# Nanobody substitutions against a RelE family toxin

Our target was the RelE family toxin of an Abiotrophia toxin-antitoxin system: MTYSYEFTQKAEEDLEVILDYLTKELKNQQAAKKFLDALHECLKNLLVFPESGERVRNPYLPALGIRRKIIGHYIIYYAPYPKERKLRIIRLGHGLQDQAHLFMDLKSH

Our binder, a nanobody, started from this sequence: QLQLVESGGGLVQAGGSMRLSCAASRNLKGMVVGWHRQAPGKQRELVAKILYSVIEYADSVKGRFTISRDNTKNTVYLQMNSLKVEDTAVYYCAALAFLGLTVYWGQGTQVTVSS

Predicted structure:
Amino acid sequence: MTYSYEFTQKAEEDLEVILDYLTKELKNQQAAKKFLDALHECLKNLLVFPESGERVRNPYLPALGIRRKIIGHYIIYYAPYPKERKLRIIRLGHGLQDQAHLFMDLKSH
Amino acid sequence: QLQLVESGGGLVQAGGSMRLSCAASRNLKGMVVGWHRQAPGKQRELVAKILYSVIEYADSVKGRFTISRDNTKNTVYLQMNSLKVEDTAVYYCAALAFLGLTVYWGQGTQVTVSS
Repeated sequence: MTYSYEFTQKAEEDLEVILDYLTKELKNQQAAKKFLDALHECLKNLLVFPESGERVRNPYLPALGIRRKIIGHYIIYYAPYPKERKLRIIRLGHGLQDQAHLFMDLKSH
Repeated sequence: QLQLVESGGGLVQAGGSMRLSCAASRNLKGMVVGWHRQAPGKQRELVAKILYSVIEYADSVKGRFTISRDNTKNTVYLQMNSLKVEDTAVYYCAALAFLGLTVYWGQGTQVTVSS
């Protein structure tokens, strides 16, 4: 049985911020399309190999088993749930962002 | 299931404008939503699609057509300006989840451009 995926509300907001920056601030539709294509390919591979991402220590929710994958200048943070056969996309961030800040708001989930 | 209902079609003179609406039965967030058209005797072709802020147009409509969405109304629009007789077709709204394989189609709305 293959994995399915879902985005958290925060991860969807992160995605919208990235796409709005690329399309509206940079006015670069092609960069946004390339990012979406790379994200799509990354998710396809993770659905087959859910534990292929680099482990990330999460001091706030250590039981989540958060992993990451790099896409260009961006990082996808996700958690695999093997019993449910589900990938949960937790956050998307820029490679220069403070990682601890990205995880501070996840305690309720 | 997702239901899509198109409206706004009809008869218009060449050079005129028309706005199509696609009302969805639920939220379209995270879905690729597009307009397709089929003229008599031709295959259905993509006109425009939108996913979040990322938009793509067919070459034949660039600069004349604008796709937009209003997530609060679960509605996607196609503003068609500078209409030509060759734009005459049935226009269909379609939606597809980002990694999904199932395409949801509306019933279509006729657009007729007279010279």

Let's begin with the site, numbering each chain sequentially rather than by an antibody scheme. The target offered a mostly helical surface, with hydrophobic Leu15, Leu19, Leu36, Leu39 and Leu43 among polar neighbours, and a strand carrying Tyr5 and Phe7.

In the binder's CDR2 loop, Leu51, Tyr52 and Val54 rested against target leucines, while Ser53 and the backbone of Ile55 supplied hydrogen bonds. In CDR3, Phe98 and Leu99 covered the target from Leu36 to Leu43 and reached its Tyr5. Lys29 of CDR1 touched target Glu12.

Every structure here, and every gain, loss or neutral effect, was estimated by computation rather than measured.

## Y52N+L99M

With Y52N+L99M, predicted binding was sharply reduced. Binder Tyr52 had lain against target Leu15, Glu16 and Leu19, and binder Leu99 against target Tyr5, His40 and Leu43. The variant yielded no reliable pose. A small, polar asparagine may have covered the leucines poorly, but we cannot separate its effect from methionine's. The starting design remained our baseline, meaning the best so far.

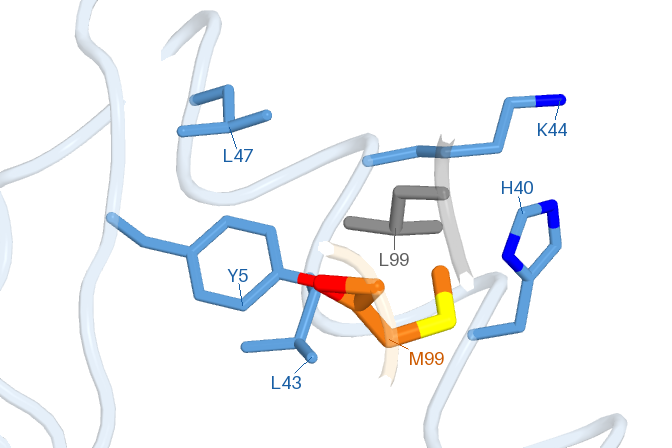
L99M is shown near target Tyr5, His40 and Leu43, with the old side chain gray, the new one orange and target residues blue. Dashes in these pictures mark polar contacts in a single prediction; the discussion ignores those that don't recur across predictions.

## S53I

The S53I variant ranked far lower than the baseline. Consider what serine had been doing: it hydrogen-bonded to target Asp20, Thr23 and the backbone of Leu19, while its own backbone bonded to Gln29. Isoleucine added bulk and removed the hydroxyl, which probably disrupted that network, although the complex was too uncertain to confirm it.

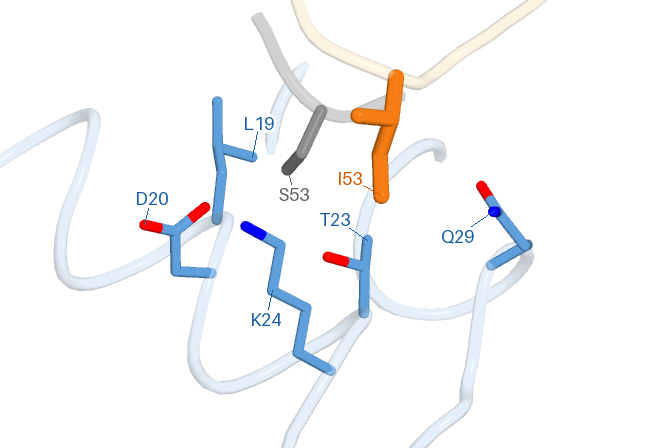
S53I is shown with target Leu19, Asp20, Thr23 and Gln29.

## S53K

Lysine at the same position, S53K, was expected to reduce affinity greatly. You might imagine it pairing with target Asp20, but no dependable binding arrangement emerged. With both a hydrophobic and a charged replacement faring badly, the likely requirement was a small side chain that hydrogen-bonds at close range.

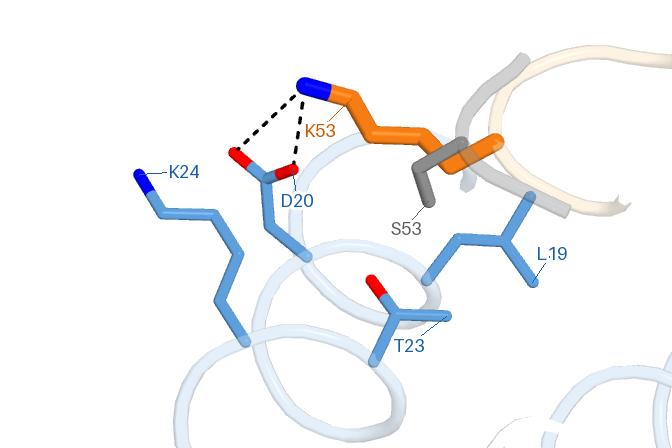
S53K appears beside target Leu19, Asp20, Thr23 and Lys24.

## L51Y

L51Y, also in CDR2, improved predicted binding. Leucine had touched only Leu36 of the target; tyrosine kept that contact and also reached Leu15. The larger ring seemed to span more of the hydrophobic surface. This variant became the baseline, and in its model the backbones of binder Phe98 and Leu99 also hydrogen-bonded to target Tyr5.

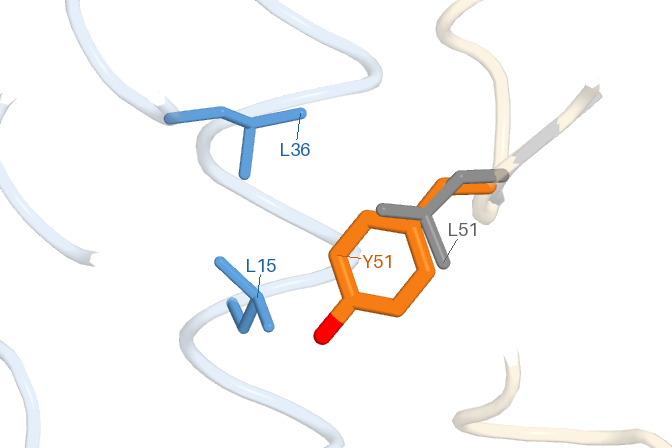
L51Y is shown with target Leu15 and Leu36.

## Y52D+F98L

Together, Y52D+F98L ranked far lower, and the binder could not be placed with confidence. Aspartate put a negative charge where Tyr52 had met target leucines and acidic Glu16. Leucine removed the ring that had contacted target Leu36, Leu39, His40 and Leu43. Either substitution could plausibly account for the loss.

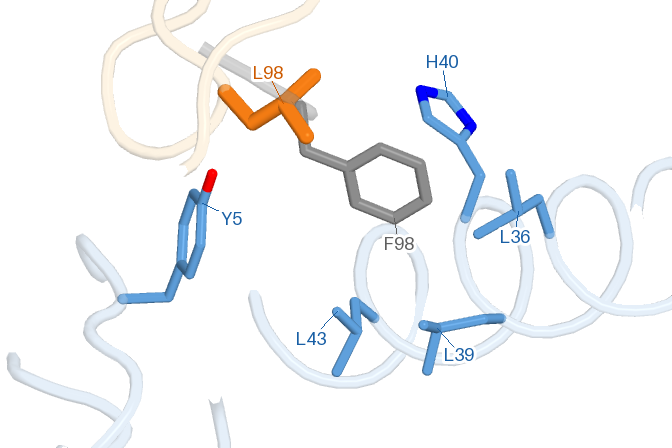
F98L is laid onto the earlier design's pose, near target Tyr5, Leu36, Leu39, His40 and Leu43.

## S53K+L99W

For S53K+L99W, predicted binding was greatly reduced. The pair replaced the hydrogen-bonding serine of CDR2 and the leucine of CDR3 facing target Leu43, and left no trustworthy pose to inspect. Since S53K alone had already caused a large drop, this told us little about tryptophan.

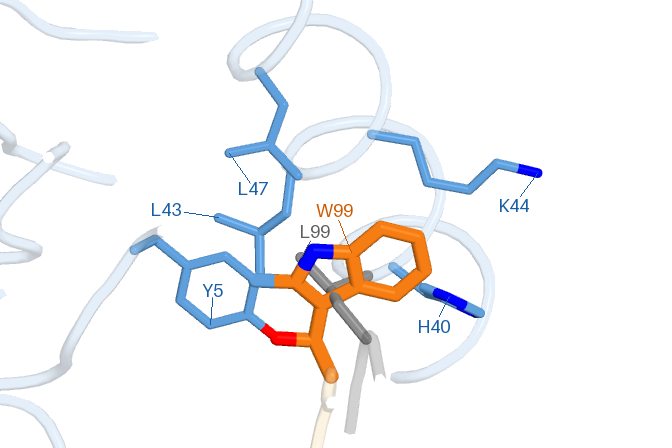
L99W, from the paired substitution, appears with target Tyr5, His40 and Leu43.

## L99W

On its own, L99W ranked lower than the baseline. Tryptophan reached target Phe7 and Leu39, but gave up His40 and the backbone hydrogen bond to Tyr5. Next door, binder Phe98 lost target Leu39 and Leu43. The bulky ring apparently competed with its neighbour, and a new contact between binder Tyr51 and target Leu19 did not make up the difference.

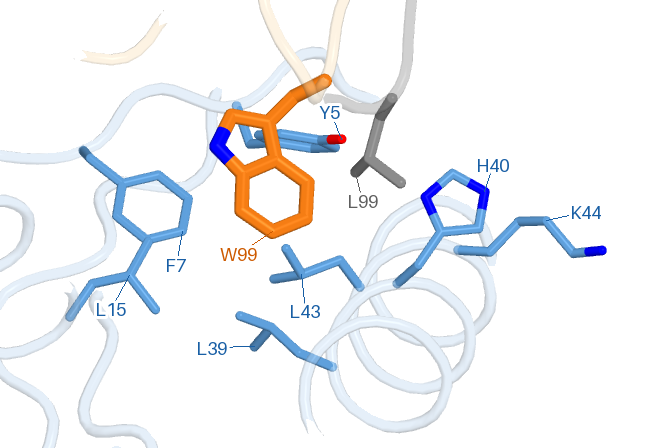
L99W is shown among target Tyr5, Phe7, Leu39, His40 and Leu43.

## S53T+L99I

S53T+L99I was expected to reduce affinity. Threonine kept the bonds to target Thr23 and Gln29 but lost those to Asp20 and the Leu19 backbone. Isoleucine retained leucine's contacts and added target Lys44 and Leu47. The missing hydrogen bonds offer a tempting explanation, but neither substitution was tested alone.

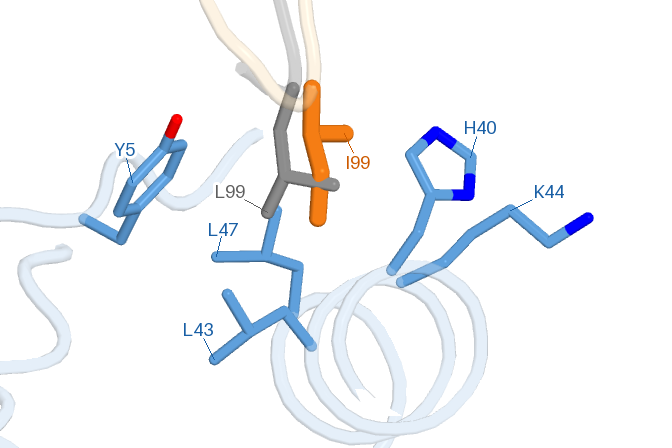
L99I appears with target Tyr5, His40, Leu43, Lys44 and Leu47.

## Y51F

Y51F left predicted binding essentially unchanged. Phenylalanine contacted target Leu15 and Leu36 just as tyrosine had, which suggests that the ring provided the benefit here and the hydroxyl mattered little. The baseline kept Tyr51.

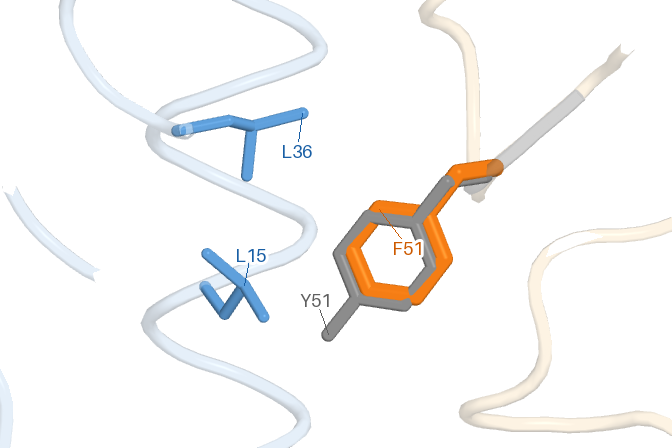
Y51F is shown beside target Leu15 and Leu36.

## L99H

Back in CDR3, L99H reduced predicted binding. Histidine stayed against target Tyr5 and preserved the backbone hydrogen bond, but lost His40 and Leu43, while binder Tyr51 picked up target Leu19. A polar ring was probably a poorer match than leucine for this largely hydrophobic spot.

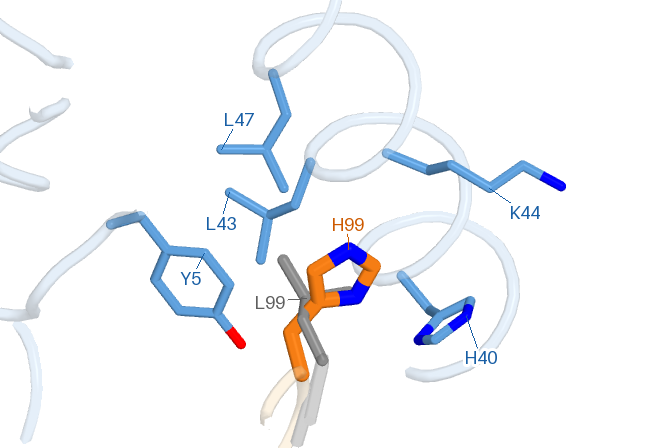
L99H is drawn with target Tyr5, His40 and Leu43.

## V54N

The V54N variant ranked far lower. In the baseline, this CDR2 valine sat against target Leu19 and Leu36. Asparagine gave no credible pose, so we can only infer the cause: an amide is costly to pull out of water, and leucine side chains offer it no hydrogen bonds in return.

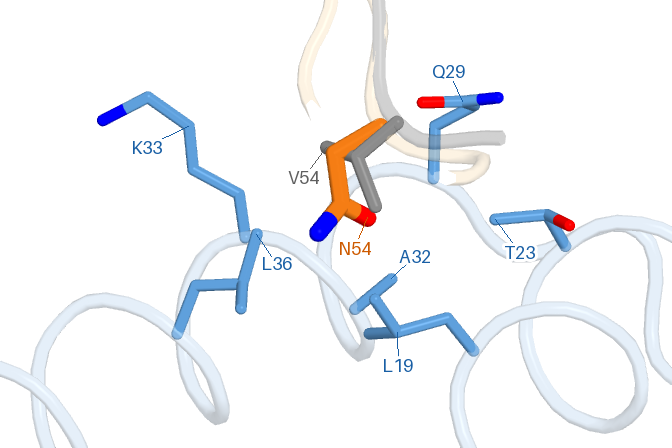
V54N is laid onto the earlier design's pose, near target Leu19, Lys33 and Leu36.

## F98W

With F98W, expected affinity was reduced. Tryptophan still touched target Leu36, Leu39, His40 and Leu43, but the backbone hydrogen bond to Tyr5 disappeared. Accommodating the larger ring may have shifted the CDR3 backbone without earning any new partner.

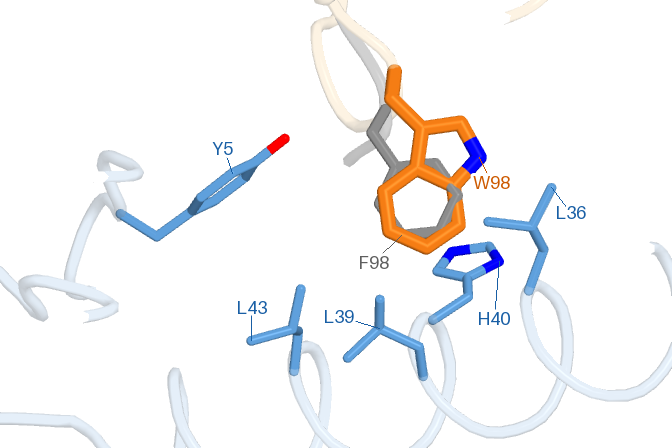
F98W is shown with target Tyr5, Leu36, Leu39, His40 and Leu43.

## L99F

L99F ranked lower than the baseline. Phenylalanine kept leucine's contacts and added target Phe7 and Leu39, and binder Tyr51 and Glu56 gained contacts too. However, binder Phe98 lost target Leu43. As with tryptophan, crowding between neighbours is possible, but the contacts alone did not explain the drop.

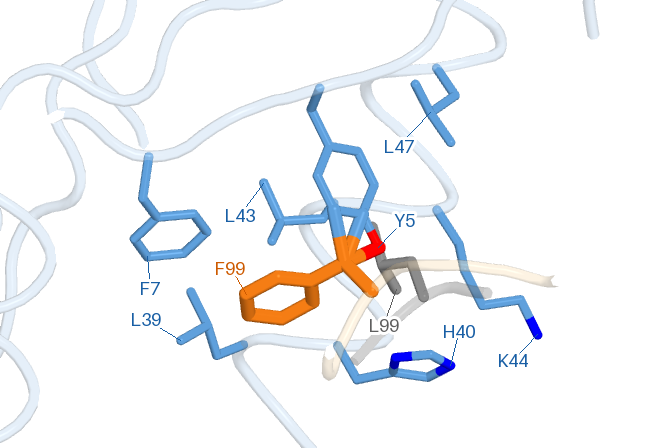
L99F appears among target Tyr5, Phe7, Leu39, His40 and Leu43.

## L28I+E56D

L28I+E56D was expected to enhance affinity. Position 28, in CDR1, had no consistent target contact before or after. In CDR2, Glu56 had only grazed target Lys33, whereas the shorter aspartate settled against it and formed a salt bridge. The backbone of binder Ile55 also gained a hydrogen bond with that lysine. Better charge pairing is a reasonable explanation, though an indirect contribution from Ile28 remains possible. Both substitutions entered the baseline.

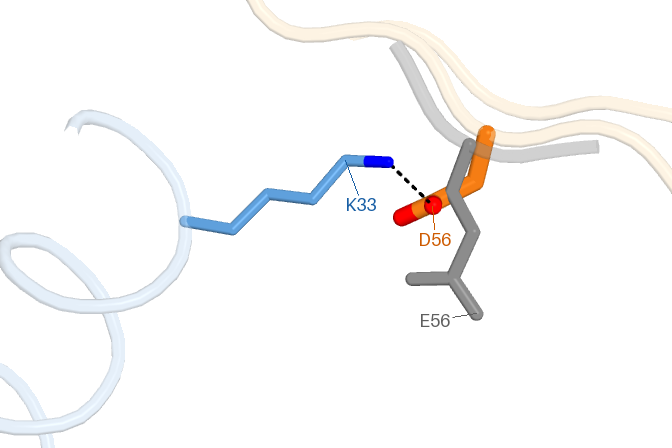
E56D is shown with target Lys33.

## Y51L+V54W

Predicted binding was strongly reduced by Y51L+V54W. Leucine at 51 traded target Leu15 for Leu19. Tryptophan at 54 left Leu19 and reached target Thr23, Ala32 and the Gln29 backbone. Around it, binder Ser53 lost its packing against target Thr23, and target Lys33 lost its packing with Asp56 and its hydrogen bond to Ile55. The loop appeared to fit less well, though we cannot divide the blame between the substitutions.

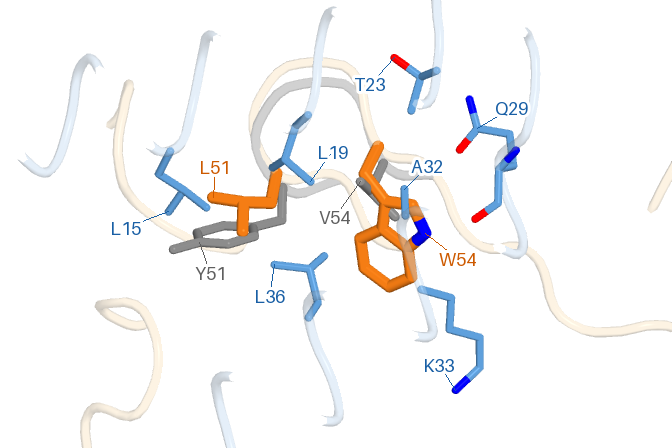
Y51L+V54W is drawn with target Leu15, Leu19, Thr23, Gln29, Lys33 and Leu36.

## Y52R

Y52R ranked far lower. Arginine could in principle have paired with target Glu16, but no convincing complex emerged. Tyrosine had also covered target Leu15 and Leu19, so a broad, uncharged ring probably suited this position better. That reading also fits the earlier pairs containing asparagine or aspartate here.

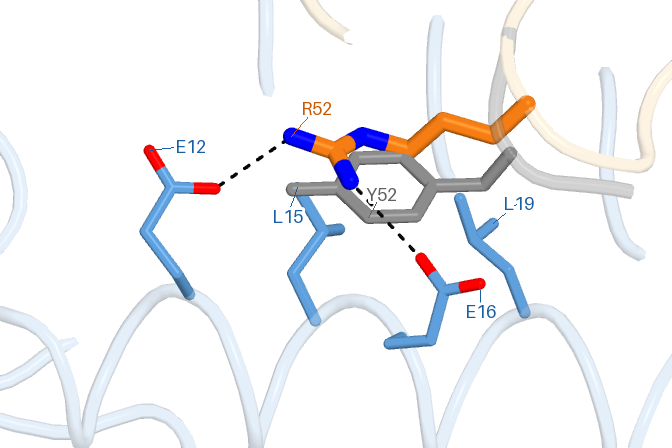
Y52R appears near target Glu12, Leu15, Glu16 and Leu19.

## A97D

With A97D, predicted binding was greatly improved. This CDR3 alanine had hardly reached target Tyr5; aspartate lay against it and formed a hydrogen bond. Binder Phe98 also gained target Phe7, and binder Leu101 gained Tyr5. A carboxylate is a good partner for a tyrosine hydroxyl, and the new bond may have helped seat the loop against the strand. Asp97 joined the baseline.

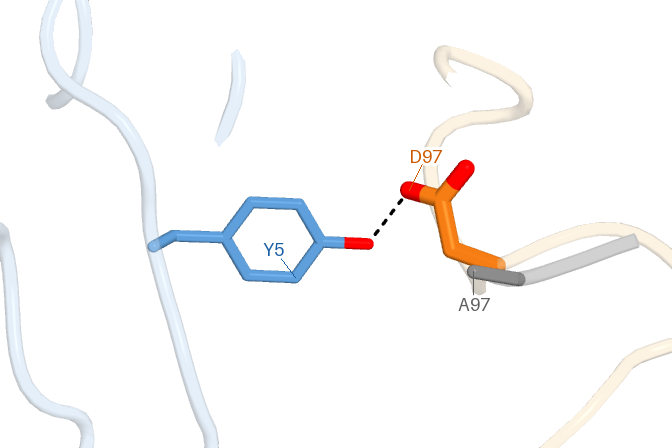
A97D is shown with target Tyr5.

## I55Q

After I55Q, predicted binding was about the same. Both residues hydrogen-bonded to target Gln29 and Lys33 through their backbone, which probably explains why swapping the side chain mattered so little. The baseline retained Ile55.

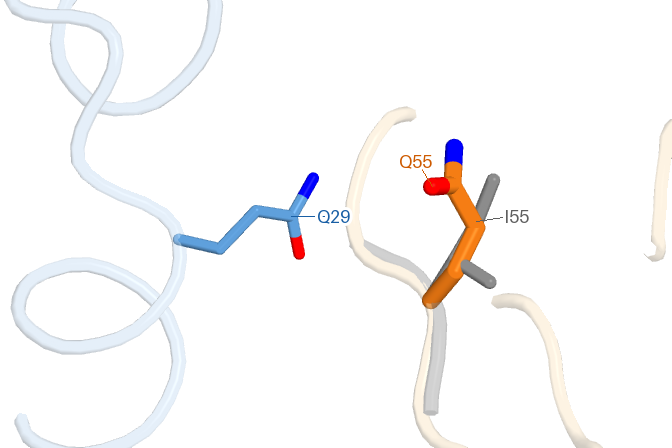
I55Q is drawn beside target Gln29.

## L28I+L51Y+E56D+A97D

The best design overall carried L28I+L51Y+E56D+A97D. It ranked far higher than the start, and its interface was predicted with confidence.

Here is its sequence: QLQLVESGGGLVQAGGSMRLSCAASRNIKGMVVGWHRQAPGKQRELVAKIYYSVIDYADSVKGRFTISRDNTKNTVYLQMNSLKVEDTAVYYCAALDFLGLTVYWGQGTQVTVSS

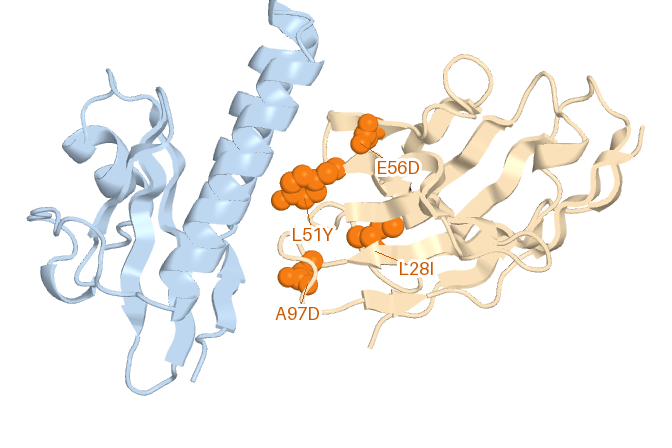
The whole final complex is shown with the target pale blue, the binder pale orange and the side chains of L28I+L51Y+E56D+A97D as orange spheres.

So what did this target want from a binder? In CDR2, the predictions favored aromatic rings at 51 and 52 and a compact hydrophobic valine at 54, together covering target Leu15, Leu19 and Leu36. They favored serine at 53 for hydrogen bonds around target Asp20 and Thr23. Aspartate at 56 paired with target Lys33, though it was tested only alongside Ile28, and position 55 accepted either isoleucine or glutamine.

In CDR3, the predictions favored aspartate at 97 facing target Tyr5, followed by phenylalanine at 98 and leucine at 99 against the helix around target His40 and Leu43.

They argued against long or bulky residues at 53, against trading Tyr52 or Val54 for charged or amide side chains, and against tryptophan at 98 or rings at 99. In these models, touching more of the target did not guarantee a higher rank, so check what each substitution costs its neighbours.